Nanobody substitutions against an arsenate reductase family protein

Target, an arsenate reductase family protein: MTPLFLQYPACSTCQKAKKWLIENNIEYTNRLIVEDNPTVEELKAWIPRSGLPIKKFFNTSGLVYKELKLSEKLPSMTEEEQIALLATNGKLVKRPLVVTDSFVLVGFKPDEWEKLK

Starting nanobody (residues numbered sequentially along each chain): QVQLVESGGGLVQPGGSLRLSCAASGFTFSDYAMGWFRQDPGKEREFVAALSIKYGFAAYADSVKGRFTISRDNAKNTLYLQMNNPKPEDTAVYYCARGTSPIFSFRAEEYDYWGQGTQVTVSS

Predicted structure:
């Protein structure tokens, strides 16, 4: 499977990640995380595949996260509700994401991204 | 048993205001997301606004942000859509809908009960 790269072009971290992919000759399918945001079904598959807690999939520094006061509200929400919320707005989702058949990478961390090579 | 009854539709002039109501019965209002959709003849239903009652999360279509406000009265089991500064393109049948979960969706397919609709006509 060609890696799926979900990114927001105006985000500097996503720009760095894209440059890294190109410099390392890694083919990828591009997906705009805001305009073509992850679905409930995708998140249900990707979150366990990442090995990370669901909170890592939230863009906690983002404006939407703060406006909804999610730091206060997430602890009382079920995982199913949190997934549904992530699927409502791509701006809530941590970016970039890389999705493969075997693993999911959340945020740009070059050491972890070595797995793509 | 689940019933959603819209009211408050009618003719409004551009720049005026109109408030739609949706009286809900047959379920615990606060356990669900509630939404407003609208439909032109021959087109699919278009998302307008939604509210996750339990958490107070509200969302709006870009075309209505800053002009429309969704709210509720839990004691009356009633959802509202305040339509300020309506435009001719807001002319449609407006539907109240109940979602299948406490978190709203932008997709009409995620709503399992619908009202009969109320016509809103914004004069040109």
């Amino acid at each position: 499977m060609t890696p799926l790269f979900l990114q927001y072009p105006a985000c500097s971290t996503c720009q760095k990640a894209k440059k890294w992919l190109i410099e390392n000759n890694i083919e990828y399918t591009n997906r705009l995380i805001v305009e073509d945001n992850p679905t409930v079904e995708e998140l249900k598959a990707w979150i366990p595949r990442s090995g990370l807690p669901i909170k890592k999939f939230f863009n906690t520094s983002g404006l939407v996260y703060k406006e909804l006061k999610l730091s206060e509200k997430l602890p009382s929400m079920t995982e199913e509700e949190q997934i549904a919320l992530l699927a409502t707005n791509g701006k809530l989702v941590k970016r970039p994401l890389v999705v493969t058949d075997s693993f999911v990478l959340v945020g740009f961390k070059p050491d972890e991204w070595e797995k793509l090579k | 048993q689940v019933q959603l009854v819209e009211s408050g539709g009618g003719l409004v002039q551009p720049g005026g205001s109109l408030r739609l109501s949706c009286a809900a019965s047959g379920f615990t209002f606060s356990d669900y997301a509630m939404g407003w959709f609208r439909q032109d003849p021959g087109k699919e239903r278009e998302f307008v606004a939604a509210l996750s009652i339990k958490y107070g999360f509200a969302a709006y279509a870009d075309s209505v942000k800053g002009r429309f406000t969704i709210s509720r009265d839990n004691a009356k089991n009633t959802l509202y859509l305040q339509m300020n500064n309506p435009k001719p393109e807001d002319t449609a049948v407006y539907y109240c809908a109940r979602g299948t979960s406490p978190i709203f969706s932008f997709r009409a397919e995620e709503y399992d009960y619908w009202g009969q609709g109320t016509q809103v006509t914004v004069s040109s």

All structures and binding effects here come from computed models of the complex, not from measurement.

1. For I103->F in CDR3, the model expects binding to fall sharply relative to the template (the best design so far, here the starting nanobody). I103 lies against target E81, A84 and L85, on one face of a helix. The mutant cannot be placed reliably on the target, perhaps because a rigid ring fits poorly there.

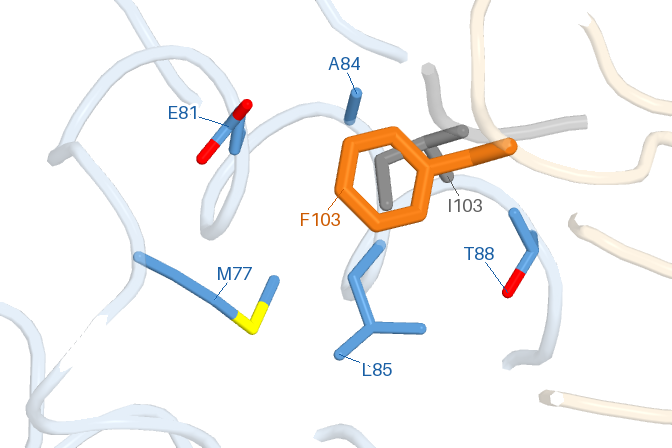
I103->F near target E81, A84 and L85, with the old side chain gray, the new one orange and target residues blue. Here and below, any dashes link polar atoms that lie close in one sampled model; only those that persist from model to model count as bonds in the text.

2. In comparison to the template, the binder carrying F104->S in CDR3 shows a predicted loss of affinity. The phenylalanine ring covers target T88, whereas serine only grazes it, probably giving up useful nonpolar burial.

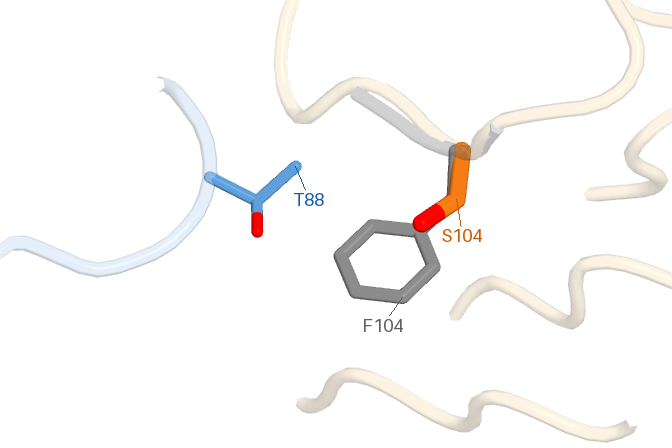
F104->S beside target T88.

3. In the presence of I103->L and F104->L, predicted binding appears greatly diminished. The original CDR3 pair covers the target helix from E81 to T88, but the mutant has no dependable binding mode. Keeping both residues hydrophobic is not enough, though this mutant cannot apportion the loss.

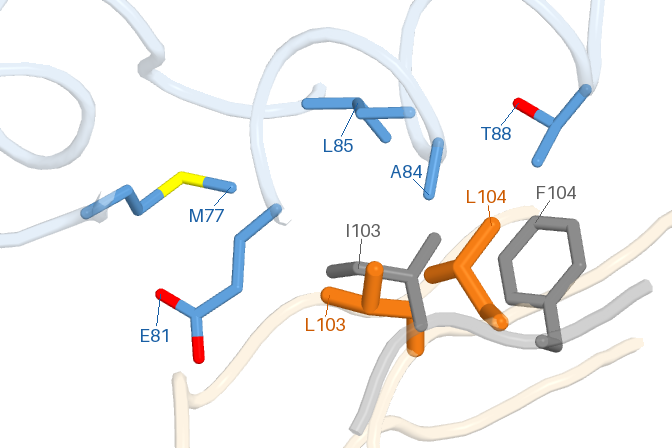
I103->L and F104->L with target E81, A84, L85 and T88.

4. When F57->I in CDR2 and P102->R in CDR3 are introduced into the template, predicted binding is improved. I57 keeps the ring's contacts with target L68, L70, K73 and L85, a largely nonpolar patch, but not with M77. R102 rests against target E81, as proline did, and adds a salt bridge to it, while binder I103 loses contact with L85. Neither substitution can be credited alone, and both enter the template.

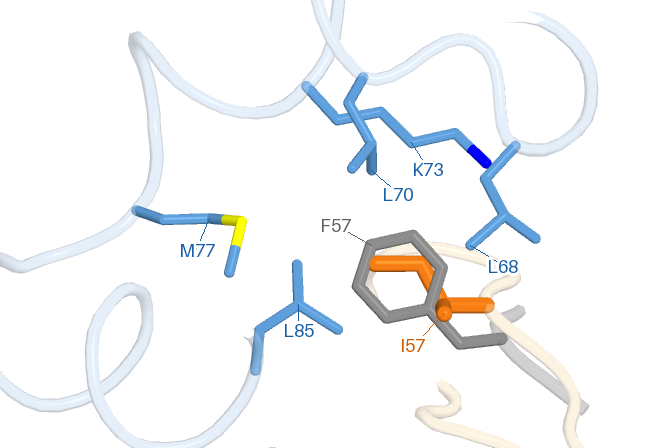
F57->I among target L68, L70, K73, M77 and L85.

5. For Y55->V in CDR2 with F104->L, the model expects binding to drop steeply. Y55 makes a backbone hydrogen bond with target K73, lies against M77 and E81, and hydrogen-bonds to E81. Valine lacks its reach and polar tip, and leucine removes the ring over target T88. The modelled complex is uncertain, and either change could be responsible.

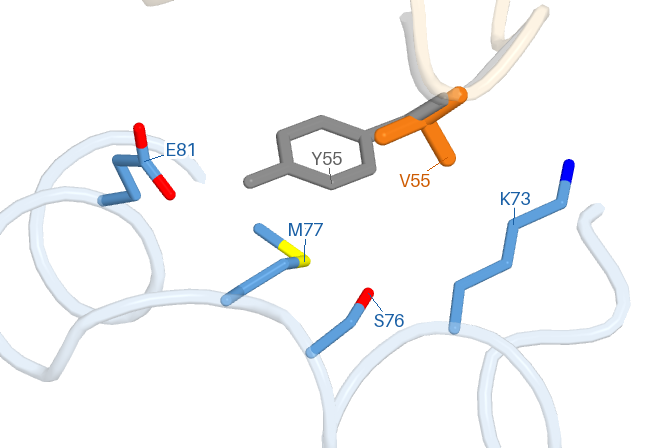
Y55->V overlaid on the template's pose, with target K73, M77 and E81.

6. Compared with the template, the binder carrying G56->L in CDR2 shows a large predicted loss of affinity. G56 only brushes target K73, and the leucine mutant finds no convincing position. Glycine may permit a backbone turn, or a close approach, that a bulky side chain prevents.

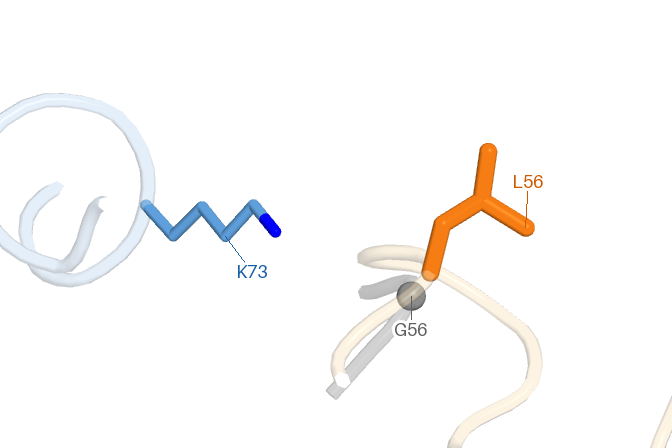
G56->L beside target K73.

7. With F104->V, modelled binding appears much diminished. No reliable complex emerges, suggesting that a short, branched side chain cannot replace the broad ring on target T88.

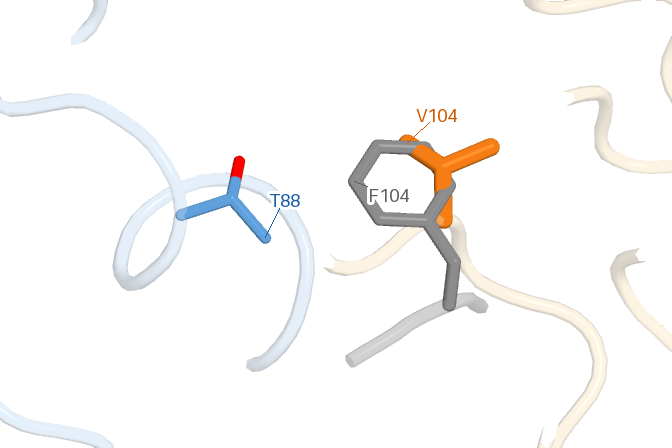
F104->V beside target T88.

8. When I103->V is introduced, predicted binding is greatly weakened. Valine keeps the contacts with target E81 and A84 and even touches L85, so the contacts do not explain the loss. The position seems sensitive to a single methylene group.

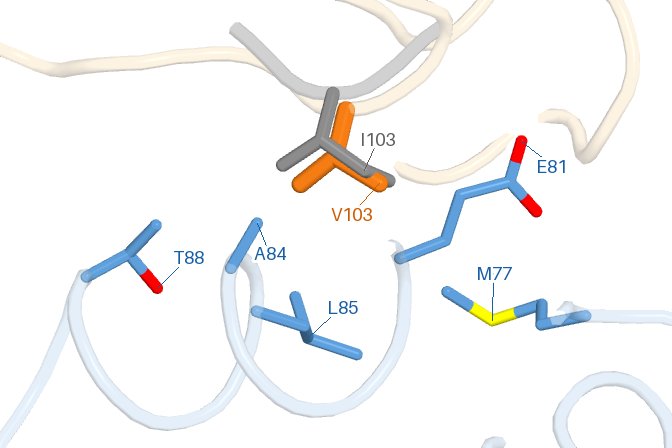
I103->V with target E81, A84 and L85.

9. For Y55->H, the model expects binding to fall. Histidine still lies against target M77 and E81 and hydrogen-bonds to E81, and binder I103 regains L85. However, the backbone hydrogen bond with target K73 disappears, so the smaller ring may seat the loop less well.

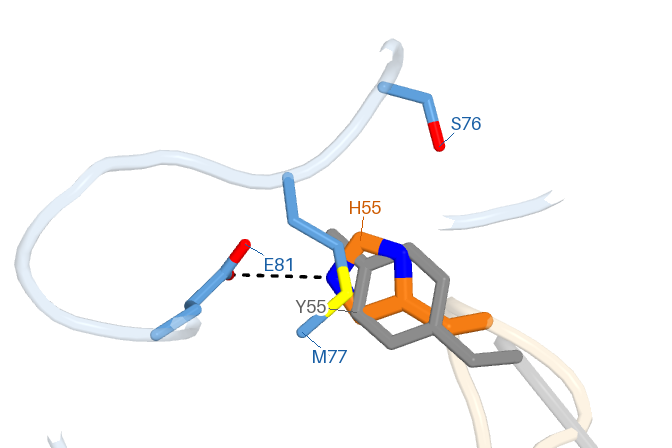
Y55->H with target S76, M77 and E81.

10. Relative to the template, the binder carrying F104->L alone shows a large predicted loss of affinity. Leucine makes only glancing contact with target T88, where the ring sat firmly. This substitution could by itself account for the losses in mutants 3 and 5, though their other substitutions may also be harmful.

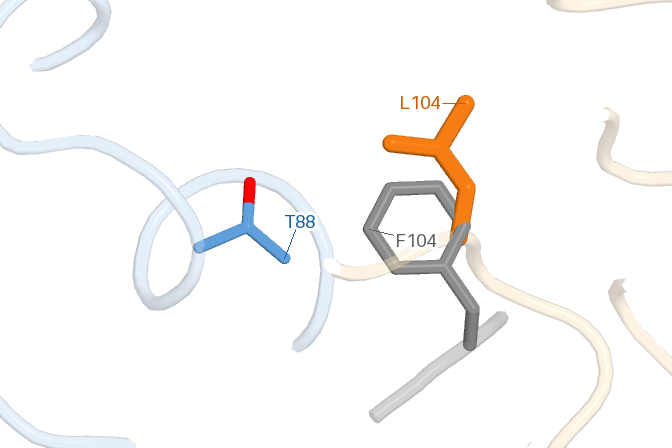
F104->L beside target T88.

11. In the presence of R102->I, predicted binding appears essentially unaffected. Isoleucine stays against target E81 but cannot form the salt bridge. That charge pair therefore seems dispensable, or else nonpolar contact makes up for it. The template keeps R102.

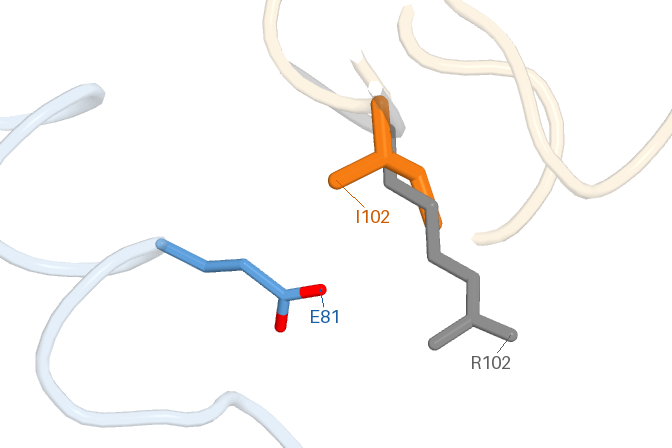
R102->I beside target E81.

12. When A58->F is introduced into CDR2, predicted binding is improved. Alanine scarcely reaches target L68, while phenylalanine lies against both L68 and E67, and binder I103 regains L85. The ring probably extends the buried surface over the leucine and the aliphatic stem of the glutamate. F58 joins the template.

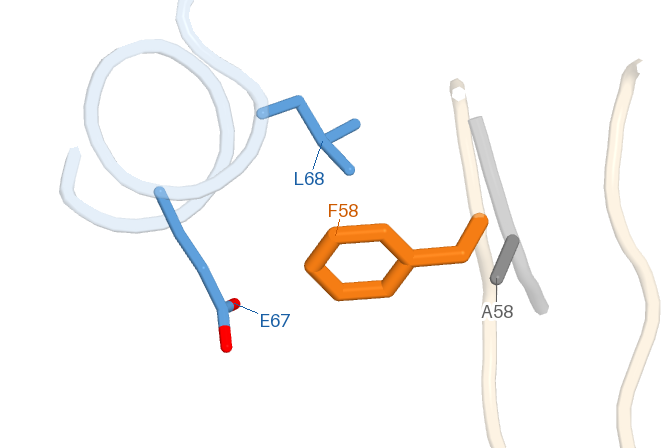
A58->F with target E67 and L68.

13. For F104->L, now in the template containing F58, the model expects binding to fall sharply. Leucine again makes little contact with target T88, and the interface shifts. Binder Y55, I103 and F106 pick up target S76, M77 and N89, respectively, while binder I57 loses M77 and L85, and F58 loses E67. The ring at 104 may thus help to position the whole binder.

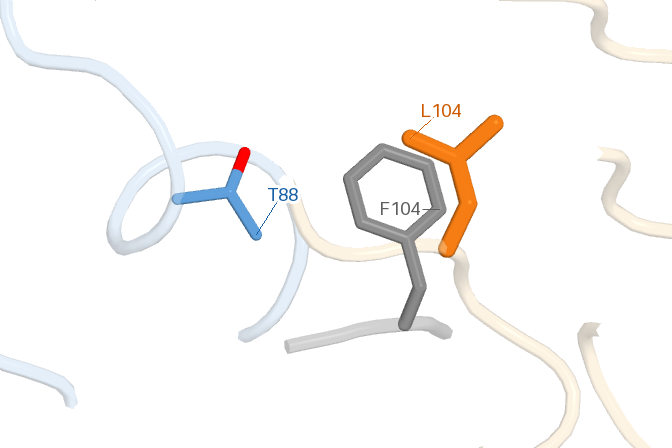
F104->L beside target T88.

14. In comparison to the template, the binder carrying F106->Q in CDR3 shows a predicted gain in affinity. Phenylalanine lies against target T88, whereas glutamine hardly meets it, and binder I103 gains contact with target M77. Dropping the second ring near T88 may let CDR3 settle better, though the contacts only partly explain the gain. Q106 is carried forward.

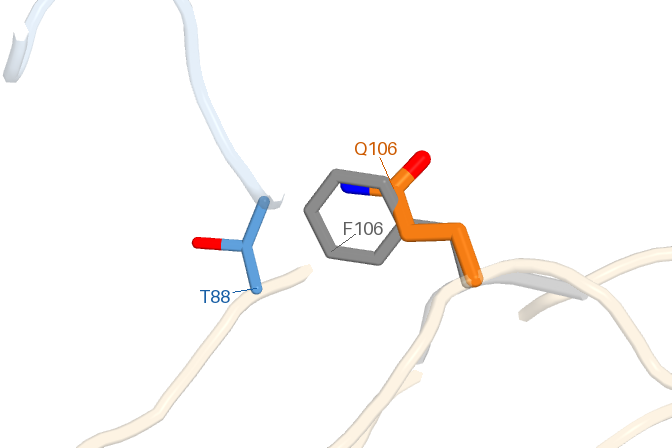
F106->Q beside target T88.

15. With I57->Y and R102->Y, predicted binding appears greatly diminished. In the template, I57 nestles among target L68, L70, K73, M77 and L85, and R102 pairs with E81. The mutant cannot be placed with confidence. A hydroxyl might be unwelcome in the nonpolar patch, or a ring awkward at 102, but the two effects cannot be separated.

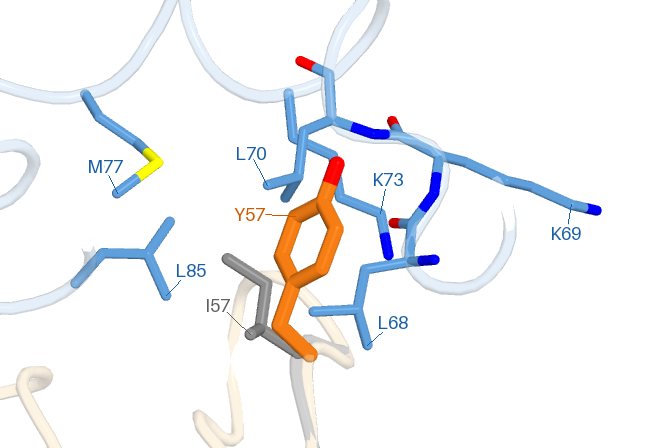
I57->Y overlaid on the template's pose, with target L68, L70, K73, M77 and L85.

16. When Y55->N is introduced, predicted binding is severely weakened, and no trustworthy complex results. Asparagine can form hydrogen bonds, but it is probably too short and polar to cover target M77 and reach E81 as tyrosine does. The milder loss with histidine is consistent with a preference for a ring.

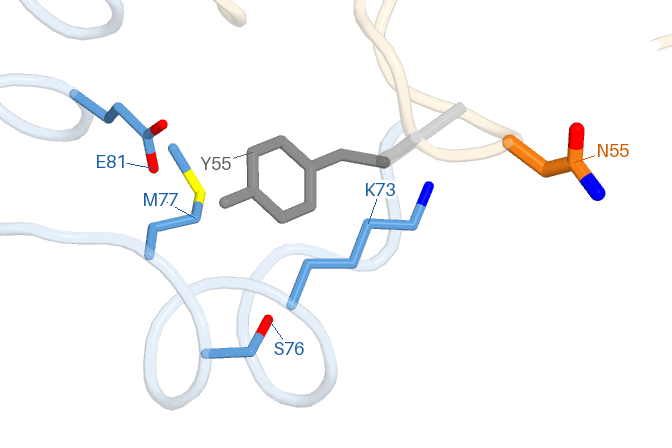
Y55->N overlaid on the template's pose, with target K73, M77 and E81.

17. For F58->R with I103->Y, the model expects binding to drop steeply. F58 covers target E67 and L68, and I103 touches M77, E81, A84 and L85, but the mutant's placement is uncertain. Tyrosine at 103 recalls the poorly tolerated ring of mutant 1, although the arginine may also contribute.

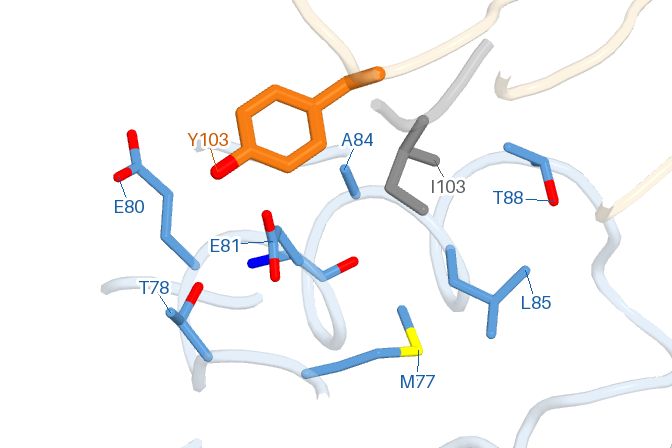
I103->Y with target M77, E81, A84 and L85.

18. Compared with the template, the binder carrying Y55->R and F58->R shows a large predicted loss of affinity. The original rings lie beside target E81 and E67, respectively, so arginines might seem complementary, yet the model finds no reliable binding mode. Charge apparently cannot replace the rings' contacts with target M77 and L68, though neither substitution is isolated.

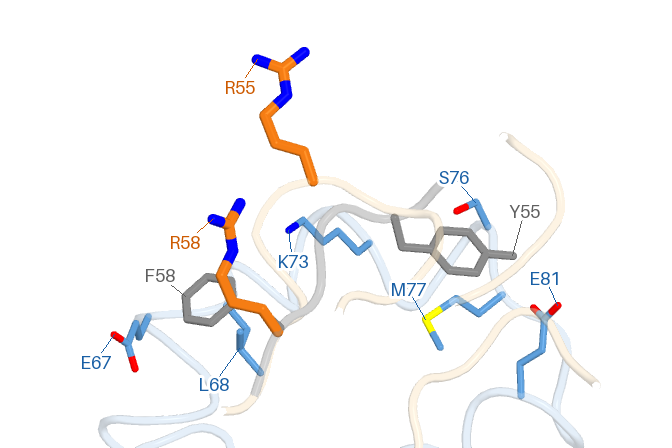
Y55->R and F58->R overlaid on the template's pose, with target E67, L68, M77 and E81.

The best design overall is mutant 14, which carries F57->I, A58->F, P102->R and F106->Q. Its interface is modelled with confidence, and it is predicted to bind far better than the starting nanobody.

Final nanobody: QVQLVESGGGLVQPGGSLRLSCAASGFTFSDYAMGWFRQDPGKEREFVAALSIKYGIFAYADSVKGRFTISRDNAKNTLYLQMNNPKPEDTAVYYCARGTSRIFSQRAEEYDYWGQGTQVTVSS

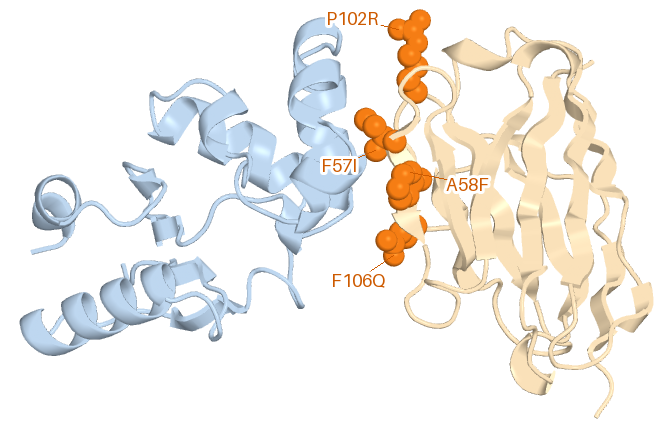
The final complex, with the target pale blue, the binder pale orange and side chains that differ from the start as orange spheres.

Against this target, the predictions favor closely fitting, mostly nonpolar side chains on the helical surface between E67 and T88. In CDR2, they favor tyrosine at 55, against target M77 and E81, and glycine at 56, with both residues making backbone hydrogen bonds to target K73 in the final model. Isoleucine at 57 suits the patch around target L68, L70 and L85, although its benefit is not isolated, and phenylalanine at 58 extends coverage to target E67.

In CDR3, the predictions favor isoleucine at 103, against target M77, E81, A84 and L85, and phenylalanine at 104, over target T88. Position 102 accepts arginine or isoleucine beside target E81, and 106 does better with glutamine than with phenylalanine.

The predictions argue against bulk at 56, smaller residues at 55 or 104, and either a ring or valine at 103. They also discourage trading both CDR2 rings for positive charges. Even conservative hydrophobic swaps are costly at 103 and 104, where shape appears to matter as much as hydrophobicity.